A binder for this site must cover a strand-rich surface of aromatic and aliphatic side chains while accommodating the charged residues around it. The target is a cupin domain-containing protein from Thiomicrorhabdus, possibly a single domain of it, and the binder is a 93-residue helical minibinder. Structures and outcomes alike are computed, not measured, with each effect drawn from a comparison of modelled interfaces.

Target sequence: MSRNNLFKALGNAPEFGPHTENFFEKGRVRVDFYKPGEVDEMKKNKHDTLFFVTSGDGYVFNNGKQHPVEKGEVVFVKAGKDHKFFNFSLDFTTWIVHLK

Starting binder sequence: MLSLEEEREIALRYVDVALERSGKNENRLVGFLMRLIARLFAKLGILSEERQKRYEEKADRYAEEHDAPEYTDEDEEVLSRLDEEPRRRLRRQ

The predicted pose of the binder on its target:
Amino acid sequence: MSRNNLFKALGNAPEFGPHTENFFEKGRVRVDFYKPGEVDEMKKNKHDTLFFVTSGDGYVFNNGKQHPVEKGEVVFVKAGKDHKFFNFSLDFTTWIVHLK
Amino acid sequence: MLSLEEEREIALRYVDVALERSGKNENRLVGFLMRLIARLFAKLGILSEERQKRYEEKADRYAEEHDAPEYTDEDEEVLSRLDEEPRRRLRRQ
Repeated sequence: MSRNNLFKALGNAPEFGPHTENFFEKGRVRVDFYKPGEVDEMKKNKHDTLFFVTSGDGYVFNNGKQHPVEKGEVVFVKAGKDHKFFNFSLDFTTWIVHLK
Repeated sequence: MLSLEEEREIALRYVDVALERSGKNENRLVGFLMRLIARLFAKLGILSEERQKRYEEKADRYAEEHDAPEYTDEDEEVLSRLDEEPRRRLRRQ
């Protein structure tokens, strides 16, 4: 039983980022696929955000603190706070859930 | 094999459940979405069943840490029906 992952269902994602692709949006919830480029820029989101690490590993800077992350981890970033991923593997990808 | 549109419709139904069951409680919404997305990812082959269960445990801990209502048997019943219905009954897109 071979299941295509969402990346295959959305077509081939580029090997290199930055790449963001919307999966859906309903009411207060928006879900995107995100693959950072070689350098993920420090940024702030308008809304509370959950990152689900779907591939690879790396580090996250989140509101003045940093820690490692890997596939299977969830990171919560509060609206208006600085964050970025850094020192991440080539295959690092996340899904982003925006809570508007 | 499901089309892209069908996979998106399934995901939208999961989010509808999260929005409906959470009401105005933001912490409940976050916890419920963690559970629903873990189940969707397992269904799509992105997560193993073992990792899905660990995400669901994280959702429970999140709800407890933030004094959100617990996940109930009724919540589980509604979620289970979503797994059964998308293949048979897409009435609208």

Each variant is built on the running best, initially the starting binder, and compared with it. Mutations are always in the binder.

## Variant 1: I46->Q

Binder I46, in the loop after helix 2, rests against target T54. With I46->Q, predicted affinity is essentially unchanged, and isoleucine stays. The glutamine meets target F7 instead, and binder R8 leaves target F24. The loop seems to tolerate a polar side chain.

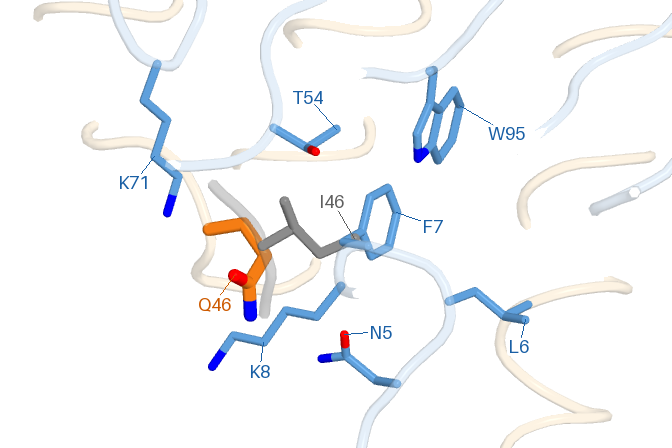
I46->Q near target F7 and T54, with the old side chain gray, the new one orange and target residues blue. The close-ups each come from a single predicted structure, whose polar contacts are dashed; the text goes by what most predictions agree on, which may be fewer bonds.

## Variant 2: K43->M

K43, in helix 2, has no persistent contact with the target. K43->M scores level with the running best and is not kept. Methionine finds no steady partner either, and the contacts that appear along helix 1 bring no net benefit.

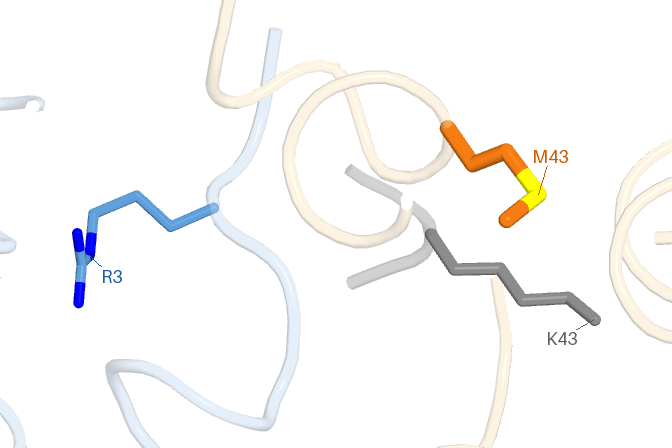
K43->M, shown with target R3.

## Variant 3: L29->D

L29, in helix 2, only grazes target R28. L29->D is predicted to weaken binding and is dropped. The model cannot place this variant reliably, so the cause is uncertain, but a nearby arginine is evidently not enough to make aspartate favorable.

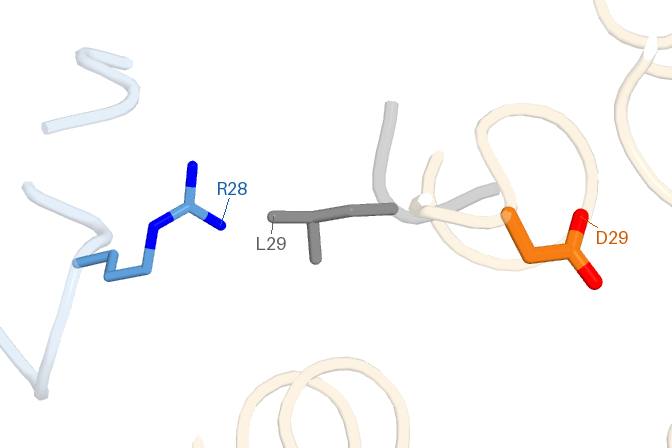
L29->D near target R28, with the variant laid onto the earlier design's pose.

## Variant 4: L12->E

L12, in helix 1, lies against target F24 and K26. L12->E is computed to be favorable and becomes the running best. Glutamate keeps the F24 contact, and binder D16 now also rests against target K26. Extra negative charge may suit this lysine's surroundings, although E12 shows no salt bridge of its own.

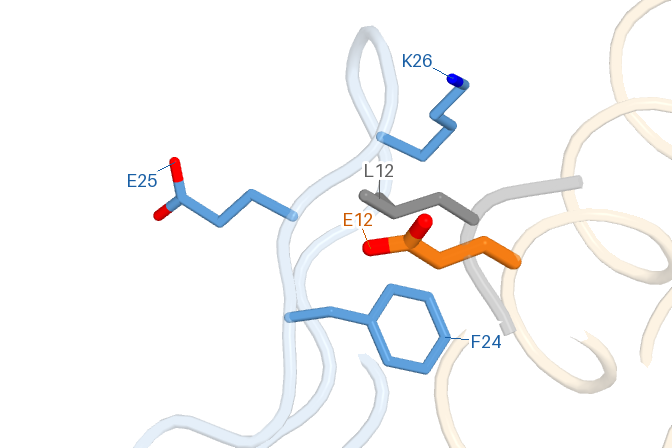
L12->E beside target F24, E25 and K26.

## Variant 5: V30->Y

V30, in helix 2, touches target F76. The V30->Y variant is predicted to bind more weakly, so valine remains. No dependable binding geometry emerges; tyrosine may be too bulky for the space beside F76.

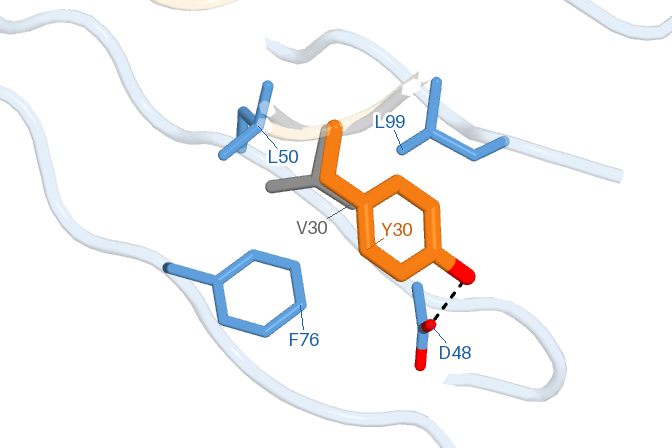
V30->Y among target L50, F76 and L99.

## Variant 6: R8->T

R8, in helix 1, lies along target F23 and F24 and hydrogen-bonds to the F23 backbone. Predicted affinity decreases with R8->T, which is discarded. Threonine only brushes the rings and is probably too short to replace either the packing or the hydrogen bond.

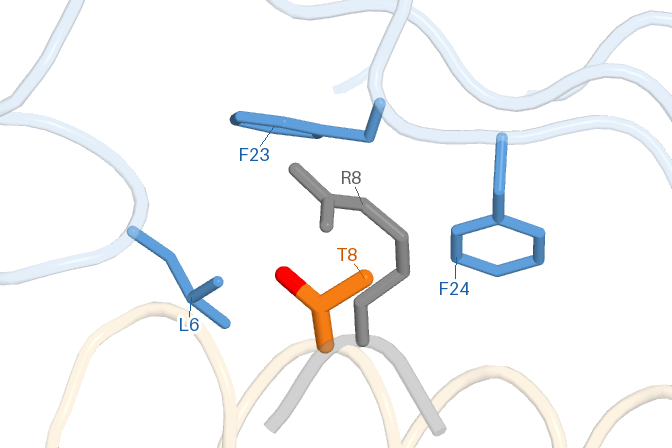
R8->T next to target F23 and F24.

## Variant 7: R8->Y

R8->Y puts an aromatic ring in place of the same arginine, with its F23 hydrogen bond and its contacts with target F23 and F24. The variant scores below the running best and is set aside. Its placement is uncertain, but size alone apparently cannot substitute for arginine's flexible chain and charged tip.

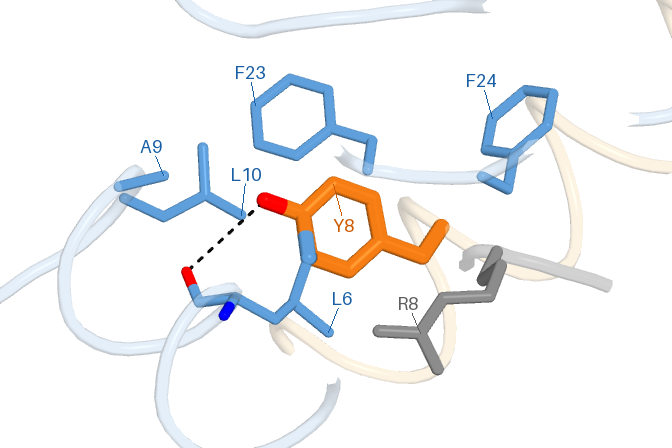
R8->Y with target L6, F23 and F24.

## Variant 8: E7->I and V30->I

E7, in helix 1, makes only glancing contact with target R3, N4 and L6, while V30 touches target F76. Together, E7->I and V30->I are predicted to strengthen binding greatly, and both are carried forward.

I7 reaches target F23 and W95, and I30 spans target L50, F76 and L99. Binder V15 gains contact with target K26, while binder L33 loses target L99. Both isoleucines plausibly bury more nonpolar surface, but neither is tested alone, so the credit belongs to the pair.

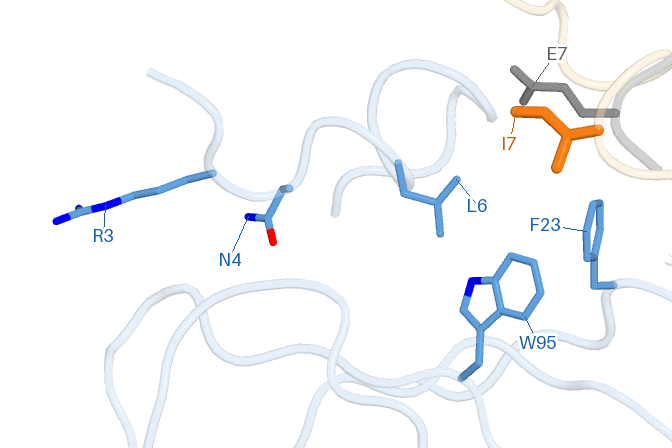
E7->I near target L6, F23 and W95.

## Variant 9: F41->K

F41, in helix 2, sits against target F52, T54 and W95. F41->K is computed to be strongly unfavorable and is rejected. Lysine keeps the W95 contact and hydrogen-bonds to the F52 backbone, but no longer packs against F52 or T54, and binder I7 loses target F23 and W95. The hydrogen bond probably cannot repay the cost of placing a charge in this hydrophobic patch.

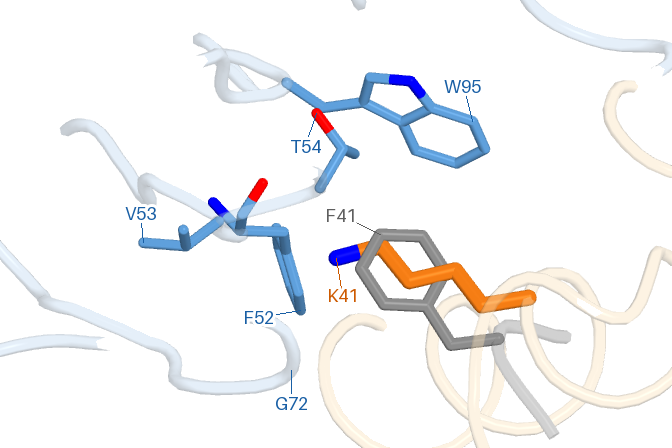
F41->K among target F52, T54 and W95.

## Variant 10: R8->H

In the running best, R8 still lies against target F23 and F24. With R8->H, predicted affinity decreases sharply, and arginine is retained. The model gives no trustworthy arrangement. Taken with threonine and tyrosine, the result suggests a need for arginine's reach, flexibility or charge, without distinguishing among them.

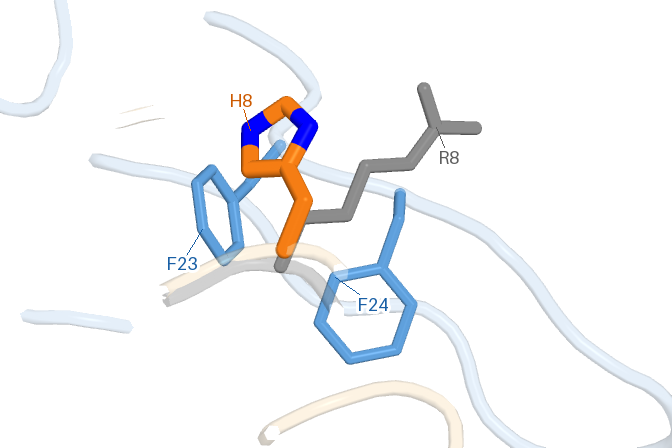
R8->H beside target F23 and F24.

## Variant 11: L19->K

L19, in helix 1, contacts target V29. The L19->K variant scores far below the running best and is not adopted. It cannot be positioned with confidence. Lysine may lose nonpolar packing while bringing positive charge toward target K26 and R28.

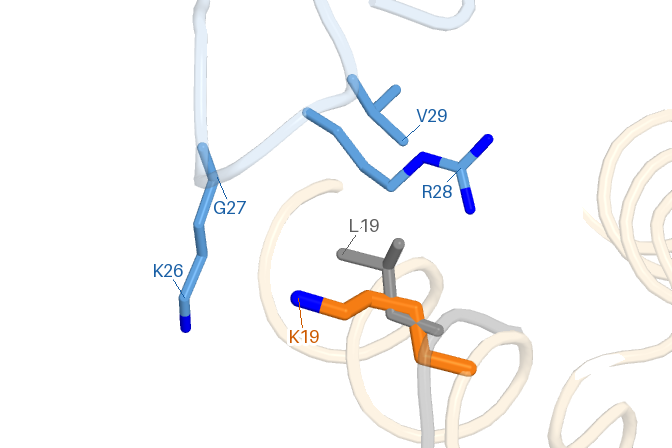
L19->K near target K26, R28 and V29.

## Variant 12: Y55->I

Y55, in helix 3, lies over target G72 and E73. With Y55->I, the binder is predicted to bind more tightly, giving a new running best. Isoleucine contacts target V74, and binder L33 shifts from target L50 back to L99. A compact aliphatic group may fit the valine better than a polar ring does.

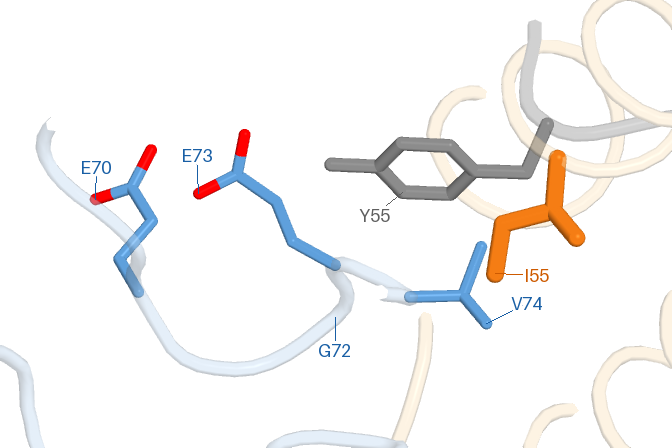
Y55->I beside target G72, E73 and V74.

## Variant 13: V15->M and I55->H

V15, in helix 1, touches target F24, K26 and V29, and I55 touches target V74. Combining V15->M with I55->H is predicted to weaken binding severely, and neither is kept. Methionine holds F24 and V29 but loses K26. Histidine leaves V74 for G72 and E73, much as tyrosine sat, and hydrogen-bonds to the G72 backbone. Either mutation, or both, could be responsible.

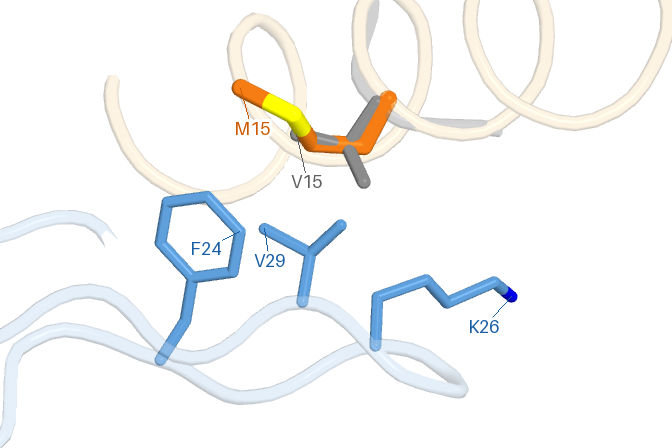
V15->M with target F24, K26 and V29.

## Variant 14: F41->L

F41->L replaces the ring that meets target F52, T54 and W95 with a smaller aliphatic group. Predicted affinity increases, and the variant becomes the running best.

Leucine keeps the same partners, while binder I37, L44 and I46 gain contact with target V97, W95 and T54, respectively. Binder L4 and R8 lose target F23, and binder R51 loses its salt bridge to target E70. Leucine may let helix 2 settle closer while preserving the nonpolar character that lysine lacks.

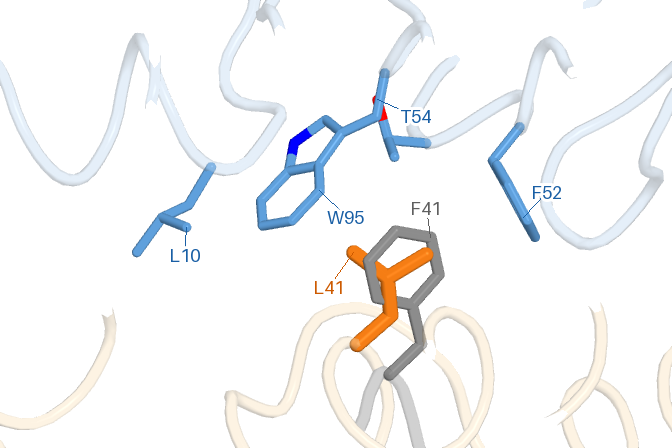
F41->L among target L10, F52, T54 and W95.

## Variant 15: R51->Q

R51, in helix 3, touches target K71 and G72 and hydrogen-bonds to the K71 backbone, with the positive charges close together. R51->Q is computed to be roughly neutral, so arginine stays. Glutamine keeps the hydrogen bond and the G72 contact. Relief of repulsion may be offset by lost packing against K71.

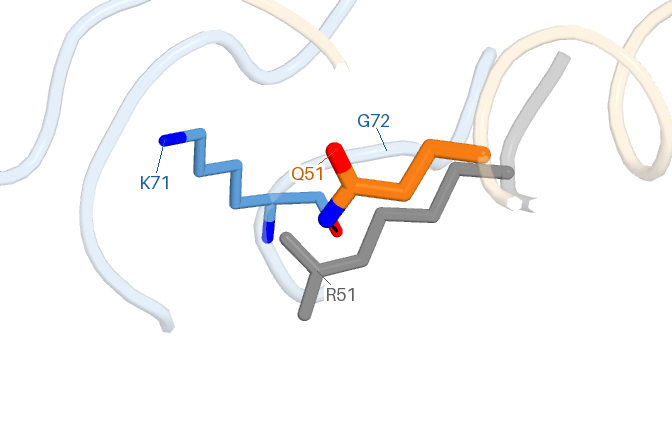
R51->Q next to target K71 and G72.

## Variant 16: L4->R

L4, early in helix 1, rests on target L6. L4->R leaves predicted binding about the same and is not carried forward. Arginine forms a salt bridge with target E21 and a hydrogen bond to the N22 backbone, and binder R8 regains target F23. The polar bonds may merely compensate for desolvation and the lost L6 contact.

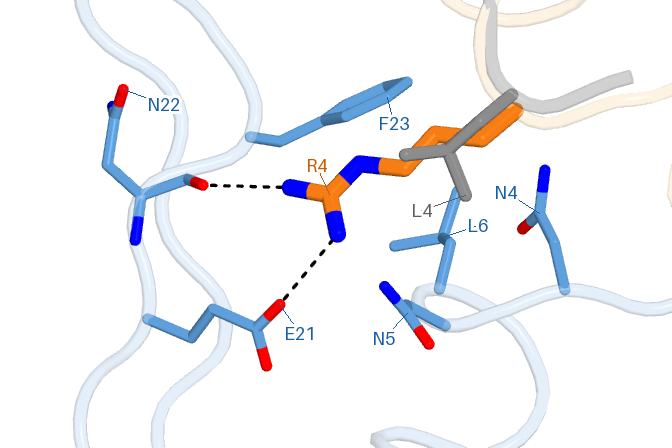
L4->R near target L6, E21 and N22.

## Variant 17: K58->R

K58, in helix 3, touches target V74 and hydrogen-bonds to its backbone. K58->R scores on a par with the running best, and lysine is kept. Arginine retains the packing without the hydrogen bond, while binder L33 and Y62 gain target V29 and F76, respectively. These changes appear to balance.

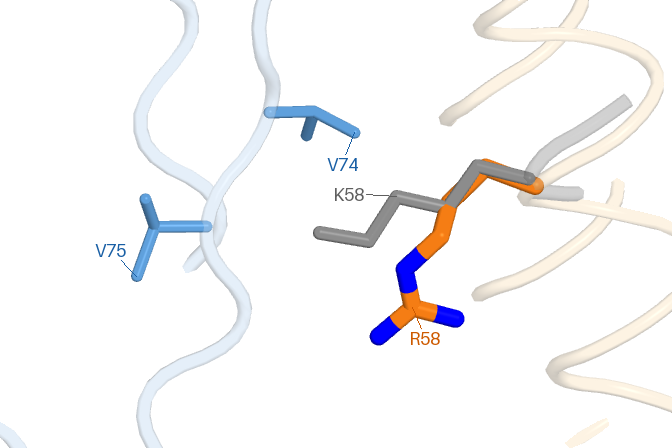
K58->R beside target V74 and V75.

## What the predictions favor

The best design overall is variant 14, which carries E7->I, L12->E, V30->I, F41->L and Y55->I and scores far above the starting binder, with a confidently modelled interface.

Final binder sequence: MLSLEEIREIAERYVDVALERSGKNENRLIGFLMRLIARLLAKLGILSEERQKRIEEKADRYAEEHDAPEYTDEDEEVLSRLDEEPRRRLRRQ

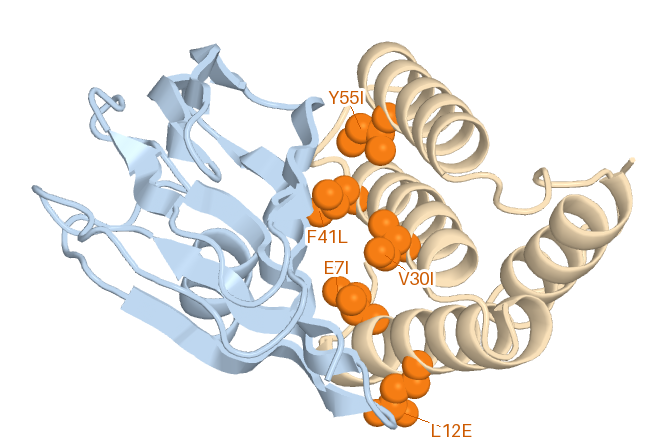
The final complex, with the target pale blue, the binder pale orange and side chains that differ from the start as orange spheres.

The predictions favor medium-sized aliphatic side chains over the target's hydrophobic strands. In helix 2, I30 covers target F76 and L99, I37 covers F52 and V97, and L41 covers F52, T54 and W95. In helix 3, I55 meets target F52, G72 and V74. Leucine outperforms phenylalanine at binder position 41 and isoleucine outperforms tyrosine at 55, whereas I7 and I30 are supported only as a pair.

Along helix 1, nonpolar V15 and L19 face the target's F24-to-V29 segment. Acidic binder residues suit its basic side chains, with E12 and D16 at target K26 and E26 at target R28. Arginine is preferred at binder position 8, although it shows no steady contact in the final model.

The predictions argue against lysine at binder positions 19 and 41, aspartate at 29, tyrosine at 30, and threonine, tyrosine or histidine at 8. The substitutions tried at 4, 43, 46, 51 and 58 make little difference, even where a salt bridge appears. Above all, the models favor closely fitted nonpolar packing, with complementary charge at its rim.